# Design review: an antibody Fv against a Hyphomicrobiales cold-shock protein

The target was a cold-shock protein from Hyphomicrobiales, or possibly one domain of it. Its binding site spanned several strands, neighbouring loops and a helical segment, mixing hydrophobic and charged side chains.

Target sequence: MCKGTVKHYDGRKGVGIVIPDNGGKDLIIDIKALDRAGLGSPAIGQTLEFDVETDRHGREFAVSLRLT

Starting Fv: VH: QVQLPESGPRLVKPSETLSLTCSVSGESISSREAEWTWIRQHPGKGLEWIGNIDSSGNTNYSPSLKTRLTISIDTSKNQFYLRLNSATAADTAVYYCARLHVERYDDIPRPSYIDVWGQGTTVTVSS VL: DIVMTQSPLSLPVTPGEPASISCRSSQSYLGGDEDLSLDWYLQKPGQSPQLLIYLISILDSGVPDRFSGSGSGTYFTLKISRVEAEDVGVYYCMQEVDGIWTFGQGTKVEIK

Structure prediction before any mutation:
């Protein structure tokens, strides 16, 4: 379980970026993860808790999003 | 591993049609996670996007080339093609095919990026 | 049509030192908070281009964490915290707006 801060969100394309508190690489938030969490568009600077998942191409995503 | 070898004539005469084939291996060209892209690089210059096509045949073309440009796809051969009519010396370039990664959520297209490139083929347009 | 302008166009570097490349878009893509359609590609000498960074700051798989991307609106930056000899090549930014993909002119990074 990781925490991080929303750096960007593009509402037209349903994708955003979170900066992990632990100093790791920036991670993708997509609209699928927001919808599963019952969340709307996040604000820049908002803090979230999340898990990290890797797709079959080795790309990492923030999933299981929740408000802190 | 996805590979995208380009093939076709390396010399094209002015006013004739420049035609290239990209043979996709390691992935089905019908993948919903991909669109297929042509990009070129003029001698000593930077990259120029030409256009892309999805597995259903929908295309986006560079406005500067659109009137001369046809991109097509043959899913049974796992290939896609570039045709550029009325070639001129200004069309001399290295031509790359590439995979545009696309993720979809329902019918909403999401940001895409070019994640696999072919090795490139040089086409010279000269008398 | 948008124009992507990179600066500098030529960047001689000393190994071990930081490097920074900027990319400016001629127009901002309106949509919610920020436009995320900004990627970076590297073309090493004699090779095809390869994806380095997408969505402004997301490193592609296998890209070392000495690379970073940042920016918003119309101004974006790629940074290398400590340049290595393998980092030489031409760096291109790219943006997609309304189904049109546009590359910057490229920044040639070379060891001085």
């Amino acid at each position: 379980m990781c925490k991080g801060t929303v750096k960007h969100y593009d509402g037209r394309k349903g994708v955003g970026i979170v900066i992990p508190d632990n100093g790791g690489k920036d991670l993708i938030i997509d609209i699928k993860a927001l919808d599963r969490a019952g969340l709307g568009s996040p604000a820049i600077g908002q803090t979230l808790e999340f898990d990290v998942e890797t797709d079959r191409h080795g790309r990492e995503f923030a999933v299981s999003l929740r408000l802190t | 591993q996805v590979q995208l070898p380009e093939s076709g004539p390396r010399l094209v005469k002015p006013s004739e049609t420049l035609s290239l084939t990209c043979s996709v291996s390691g992935e089905s060209i019908s993948s919903r996670e991909a669109e297929w892209t042509w990009i070129r690089q003029h001698p000593g210059k930077g990259l120029e996007w030409i256009g892309n096509i999805d597995s259903s045949g929908n295309t986006n073309y560079s406005p500067s080339l659109k009137t001369r440009l046809t991109i097509s796809i043959d899913t049974s051969k796992n290939q896609f093609y570039l045709r550029l009519n009325s070639a001129t010396a200004a069309d001399t370039a290295v031509y790359y095919c590439a995979r545009l990664h696309v993720e979809r959520y329902d019918d909403i297209p999401r940001p895409s990026y070019i994640d696999v490139w072919g090795q490139g083929t040089t086409v010279t347009v000269s008398s | 049509d948008i124009v992507m302008t990179q600066s500098p166009l030529s960047l001689p570097v000393t190994p071990g030192e930081p490097a920074s490349i900027s990319c400016r878009s001629s127009q901002s893509y309106l949509g919610g908070d920020e436009d995320l359609s900004l990627d970076w590609y590297l073309q090493k000498p004699g090779q095809s281009p390869q994806l380095l960074i997408y969505l402004i700051s997301i490193l592609d798989s296998g890209v070392p964490d000495r690379f970073s991307g940042s920016g918003s609106g119309t101004y974006f930056t790629l940074k290398i915290s400590r340049v290595e000899a393998e980092d030489v090549g031409v760096y291109y930014c790219m943006q997609e707006v309304d189904g049109i993909w546009t590359f910057g002119q490229g920044t040639k990074v070379e060891i001085k």

No experiment lay behind these results, as both the structures and the binding outcomes were computed. Binder residues are marked HC (heavy chain) or LC (light chain), and unmarked residues belong to the target. Numbering is sequential along each chain. Each trial modified the best design so far, called the parent sequence.

## CDR-H3 on the strands

In trial 1, the binder carrying HC p.Arg110Tyr and HC p.Pro111Ile showed a large gain in predicted affinity over the parent sequence. HC Arg110 had formed a salt bridge with Asp30, whereas the tyrosine lay against Lys13, Val15 and Asp30 and hydrogen-bonded to Lys32. HC Pro111 had rested on Lys13 and Val15, while the isoleucine reached Ile28 and Phe61. Better coverage of hydrophobic surface probably helped, though neither mutation could be credited alone. Both were carried forward.

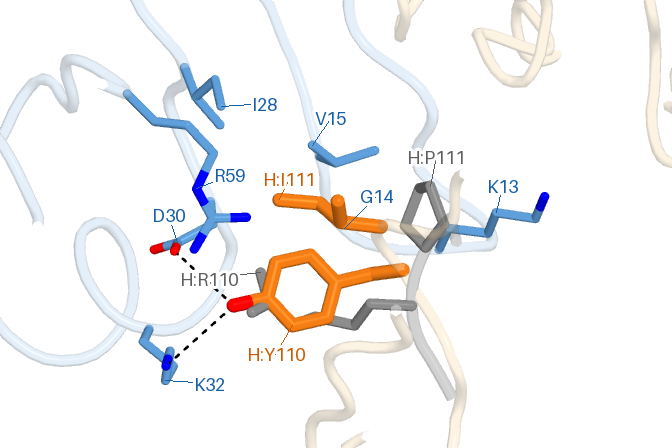
HC p.Arg110Tyr and HC p.Pro111Ile near Lys13, Val15, Ile28, Asp30 and Lys32, with old side chains gray, new ones orange and target residues blue. Only one of the repeated predictions is pictured each time, with dashes for its possible hydrogen bonds; the text follows the consensus of the predictions, so the two can differ.

## Around Lys13 and His8

In trial 2, with LC p.Glu96Asp included, the binder was predicted to track the parent sequence closely. Shortening this CDR-L3 acid removed its salt bridge to Lys13, suggesting that the pair contributed little. The mutation was not kept.

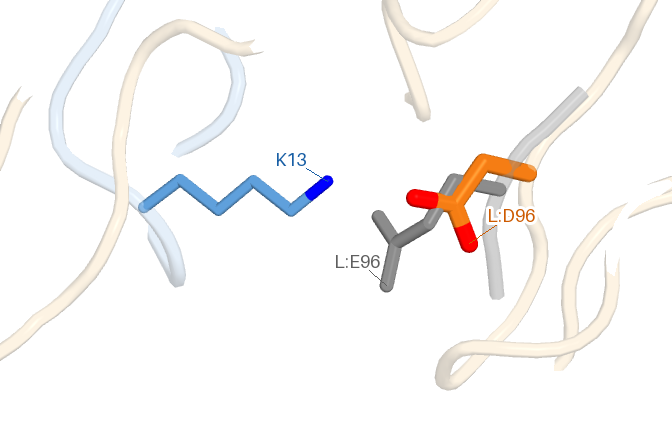
LC p.Glu96Asp with Lys13.

In trial 3, LC p.Glu34Asn left predicted binding essentially where it was. The CDR-L1 glutamate had leaned on His8 and hydrogen-bonded to it, while asparagine only grazed Tyr9, Asp10 and Ile44. That hold on His8 appeared dispensable, but glutamate stayed.

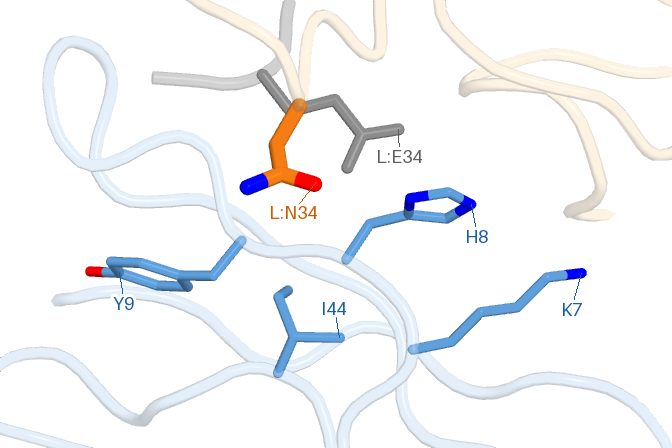
LC p.Glu34Asn with Lys7, His8, Tyr9 and Ile44.

In trial 4, the binder carrying HC p.Pro109Ser showed a large loss of predicted affinity. Serine pressed against Lys13, which the CDR-H3 proline had only brushed, but neighbouring HC Tyr110 lost its packing against Lys13 and Val15. A small polar residue may have supported the loop less well, and it was dropped.

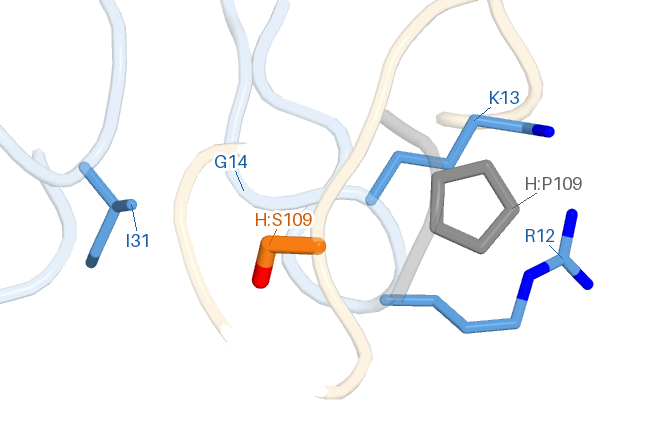
HC p.Pro109Ser near Arg12, Lys13, Gly14 and Ile31, with the old binder overlaid on the new pose.

## CDR-L2 beside Asp26

In trial 5, with LC p.Ser57Arg included, the binder was predicted to underperform the parent sequence. Serine's hydrogen bond to Asp26 became a salt bridge, and the longer side chain met Ile17. The cost of desolvating and ordering an arginine may have outweighed these contacts.

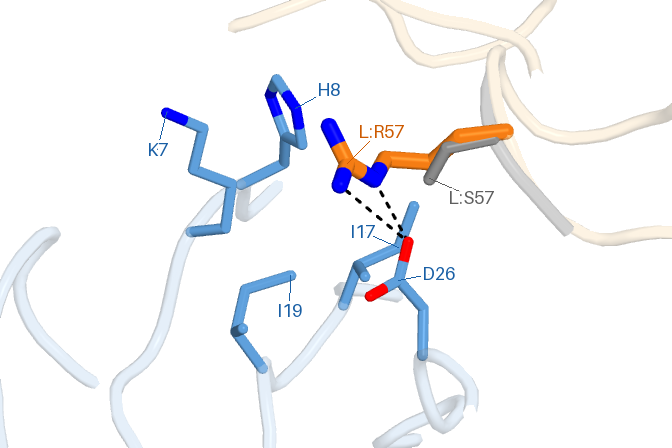
LC p.Ser57Arg with Lys7, His8, Ile17, Ile19 and Asp26.

In trial 6, LC p.Ser57Asn pushed predicted binding downward. Asparagine hydrogen-bonded to Asp26 just as serine had, so the contacts did not explain the loss.

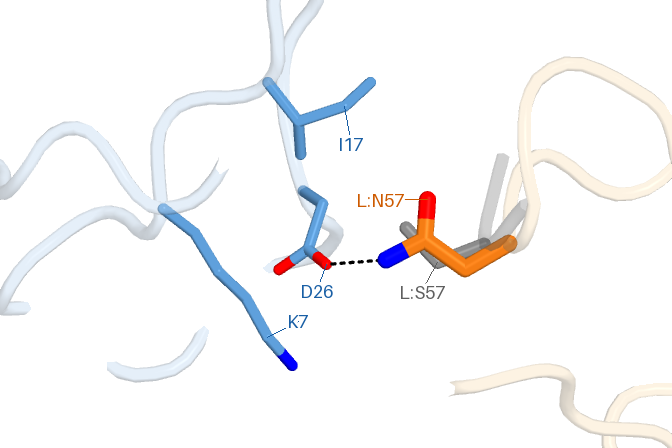
LC p.Ser57Asn with Lys7, Ile17 and Asp26.

In trial 7, the binder carrying LC p.Ser57Leu showed about the same predicted affinity as the parent sequence. Leucine exchanged the hydrogen bond for packing against Ile17 and Asp26. Bulk alone therefore seemed tolerable here, and larger polar groups less so. Serine remained after all three substitutions.

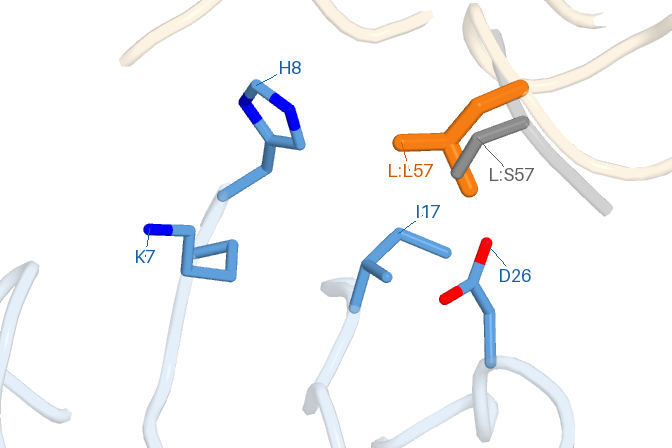
LC p.Ser57Leu with Lys7, His8, Ile17 and Asp26.

## The light chain at the Arg12–Lys13 loop

In trial 8, with LC p.Ser37Ile and LC p.Glu96Ser included, the binder was expected to bind less well than the parent sequence. LC position 37, in CDR-L1, stayed at the fringe of Lys13, and LC position 96 lost its salt bridge to that lysine. LC Leu36 also came away from Gly16, and LC Tyr54 from Arg59. Since trial 2 had broken the same bridge harmlessly, its loss was unlikely to be the whole cause. Neither mutation was kept.

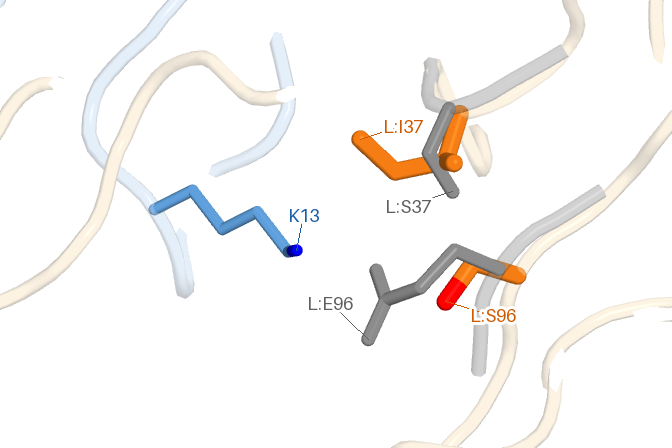
LC p.Ser37Ile and LC p.Glu96Ser with Lys13.

In trial 9, LC p.Tyr29Trp made essentially no difference to predicted binding. The CDR-L1 tyrosine had no persistent target contact in the parent sequence, and tryptophan merely skimmed Arg12. The larger ring apparently found little to cover and was not retained.

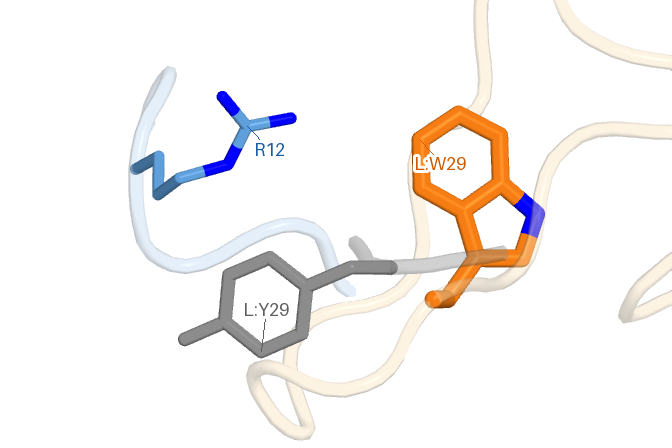
LC p.Tyr29Trp with Arg12.

## The Asp55 and Lys25 flanks

In trial 10, the binder carrying HC p.Glu103Tyr gained predicted affinity over the parent sequence. The CDR-H3 glutamate had paired with Arg59 but sat close to the negatively charged Asp55. Tyrosine instead hydrogen-bonded to Asp55 and packed against Phe61, while HC Glu33 gained a hydrogen bond to His57. Relieving repulsion and adding aromatic contact plausibly outweighed the lost salt bridge. The mutation was carried forward.

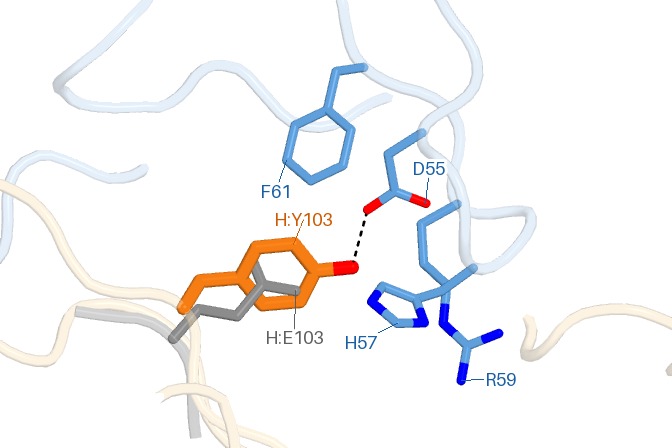
HC p.Glu103Tyr with Asp55, His57, Arg59 and Phe61.

In trial 11, with LC p.Leu59Gln included, predicted binding stayed close to that of the parent sequence. This CDR-L2 position swapped packing against Lys25 for a hydrogen bond to it, apparently an even trade. Leucine was retained.

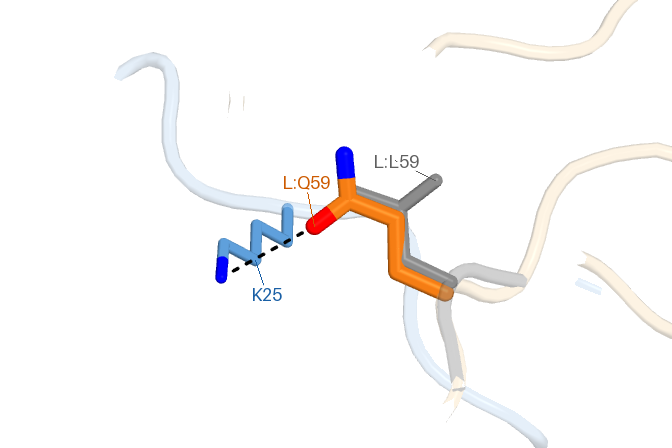
LC p.Leu59Gln with Lys25.

## CDR-H3 from the helix to Phe61

In trial 12, HC p.Tyr105Ile pushed predicted binding sharply downward. Tyrosine had lain across the helical residues Ile31, Lys32 and Asp35, hydrogen-bonding to the last. Isoleucine has neither the broad ring nor the hydroxyl, but the variant could not be placed reliably on the target, so its contacts were unknown. It was discarded.

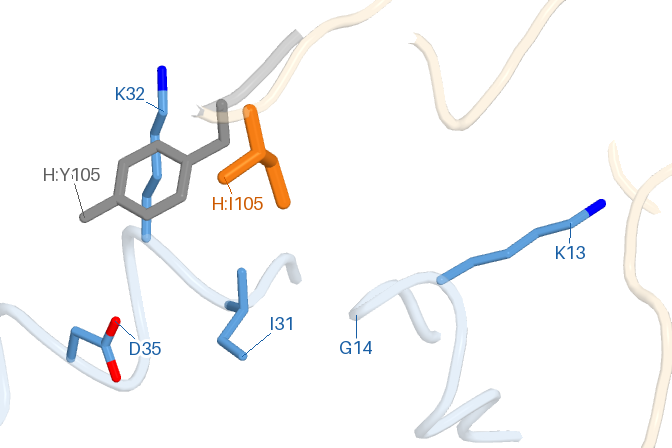
HC p.Tyr105Ile with Lys13, Gly14, Ile31, Lys32 and Asp35.

In trial 13, the binder carrying HC p.Tyr110Glu and LC p.Leu59Gln showed a large loss of predicted affinity. In the parent sequence, HC Tyr110 had covered Lys13, Asp30 and Ile31 and hydrogen-bonded to Asp30. Glutamate scarcely reached Lys13 and Gly14, while LC Gln59 kept the packing against Lys25 and added a hydrogen bond. Because the glutamine alone had been neutral, the likely cause was replacing a ring with an acid near Asp30. Both mutations were dropped.

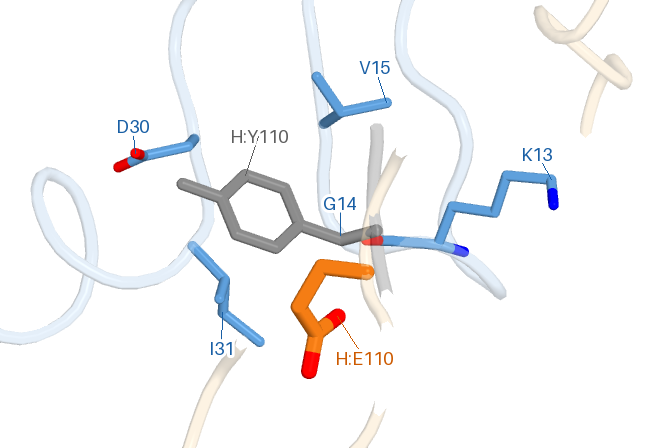
HC p.Tyr110Glu with Lys13, Gly14, Val15, Asp30 and Ile31.

In trial 14, with HC p.Tyr103Glu and LC p.Glu34Gly included, the binder was predicted to fall far short of the parent sequence. HC Glu103 regained the Arg59 salt bridge but gave up the Asp55 hydrogen bond and Phe61 packing. LC Gly34 lacked the glutamate's hold on His8 and only brushed Asp10. Glycine may also have loosened CDR-L1, though its share of the loss was not isolated. Neither mutation was kept.

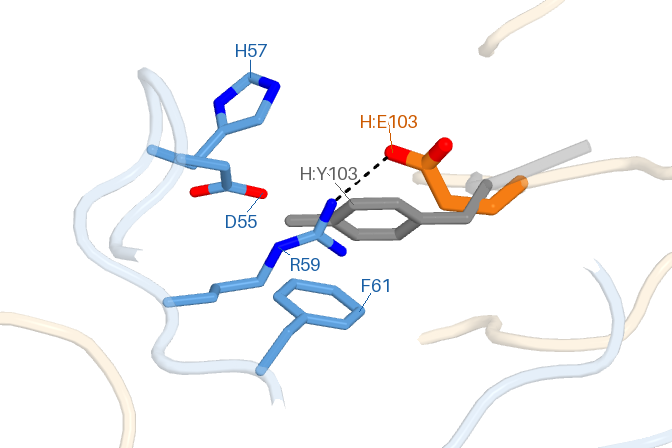
HC p.Tyr103Glu with Asp55, His57, Arg59 and Phe61.

In trial 15, HC p.Pro109Ile pushed predicted binding upward. Proline had made no lasting target contact in this parent sequence, and isoleucine only grazed Lys13. However, HC Tyr110 gained packing against Val15, and HC Ile111 against Phe61. Together with the serine result, this suggested that a nonpolar residue here acted by seating its neighbours. The mutation was carried forward.

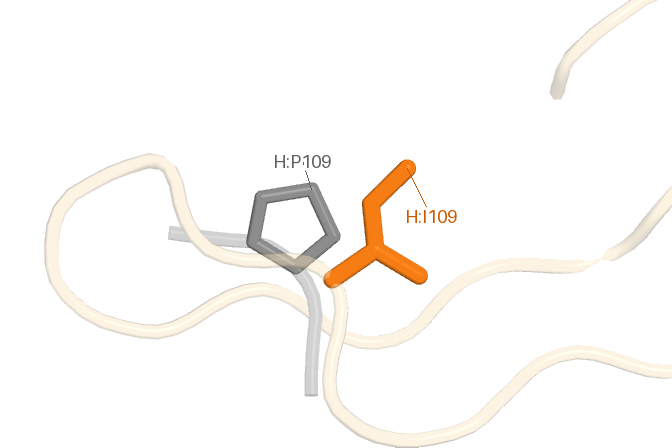
HC p.Pro109Ile, with no target residue near enough to be drawn.

In trial 16, the binder carrying HC p.Tyr103Glu and LC p.Val97Ile lost predicted affinity relative to the parent sequence. Glutamate again engaged Arg59, abandoning Phe61 and bringing its charge close to Asp55. LC position 97, in CDR-L3, had no stable target contact with either side chain. The pair was set aside.

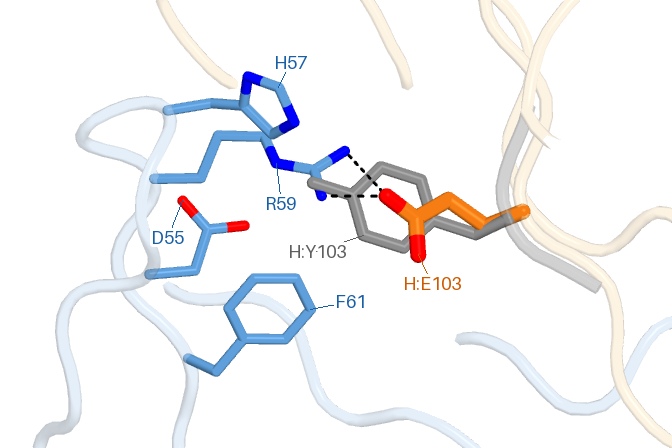
HC p.Tyr103Glu among Asp55, His57, Arg59 and Phe61.

In trial 17, with only HC p.Tyr103Glu included, the binder was predicted to underperform the parent sequence. The same exchange of contacts occurred, and HC Glu33 lost its hydrogen bond to His57. This mutation alone could therefore account for the previous loss, and tyrosine stayed.

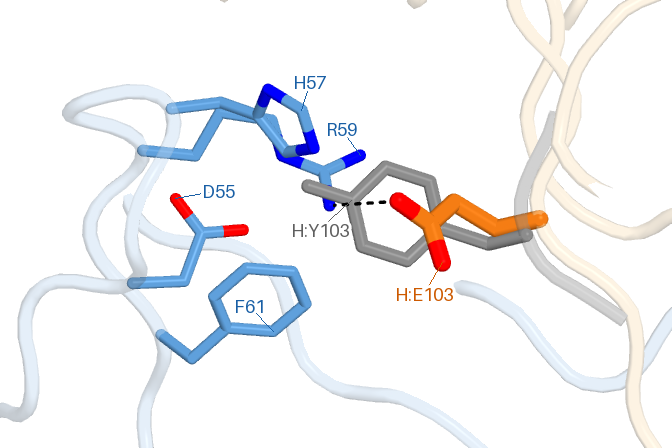
HC p.Tyr103Glu beside Asp55, His57, Arg59 and Phe61.

## CDR-L1 beside Asp10

In trial 18, LC p.Asp35Ile moved predicted binding upward. Aspartate had placed a negative charge near Asp10, whereas isoleucine made only glancing contact with it. Elsewhere, LC Leu30 gained packing against Arg12, LC Leu55 against Ile17 and HC Tyr110 against Ile31. The benefit probably came more from removing repulsion than from the isoleucine's own packing. The mutation was kept.

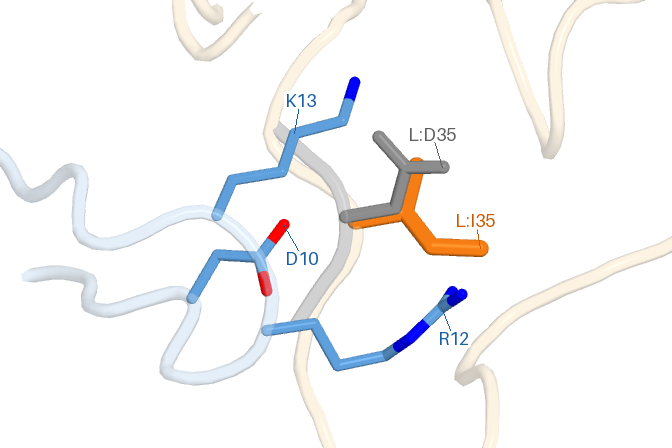
LC p.Asp35Ile with Asp10, Arg12 and Lys13.

## The whole interface

The best design combined HC p.Glu103Tyr, HC p.Pro109Ile, HC p.Arg110Tyr, HC p.Pro111Ile and LC p.Asp35Ile. It was predicted to bind far better than the starting Fv, and its interface was modelled with confidence.

Final Fv: VH: QVQLPESGPRLVKPSETLSLTCSVSGESISSREAEWTWIRQHPGKGLEWIGNIDSSGNTNYSPSLKTRLTISIDTSKNQFYLRLNSATAADTAVYYCARLHVYRYDDIIYISYIDVWGQGTTVTVSS VL: DIVMTQSPLSLPVTPGEPASISCRSSQSYLGGDEILSLDWYLQKPGQSPQLLIYLISILDSGVPDRFSGSGSGTYFTLKISRVEAEDVGVYYCMQEVDGIWTFGQGTKVEIK

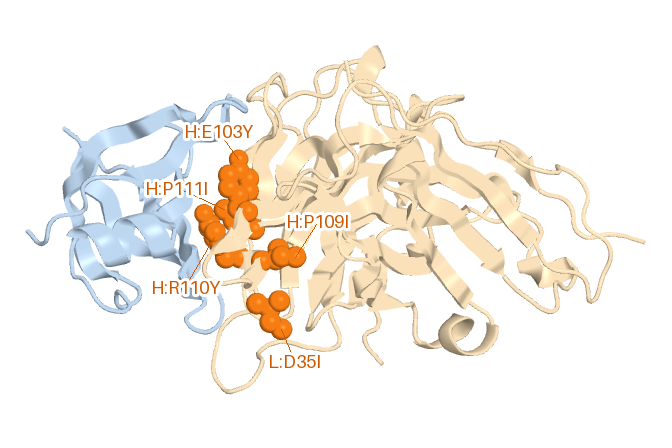
The final complex, with the target pale blue, the binder pale orange and side chains that differ from the start as orange spheres.

The predictions favored an aromatic, hydrophobic CDR-H3. Tyrosines at HC positions 103, 105 and 110 each combined packing with a hydrogen bond to a target aspartate: Asp55, Asp35 and Asp30, respectively. HC Ile111, never tested alone, covered Val15, Ile28 and Phe61, with apparent support from HC Ile109. On the light chain, the models favored an uncharged isoleucine at LC position 35 and accepted serine or leucine at LC position 57. LC Leu36, LC Leu55 and LC Ile58 supplied nonpolar packing on the strands, although they were never varied.

The predictions disfavored acids near the target's aspartates, at HC positions 103 and 110 and LC position 35. They also went against isoleucine at HC position 105, serine at HC position 109, and arginine or asparagine at LC position 57. Overall, they favored packing paired with neutral hydrogen-bonding groups over additional salt bridges.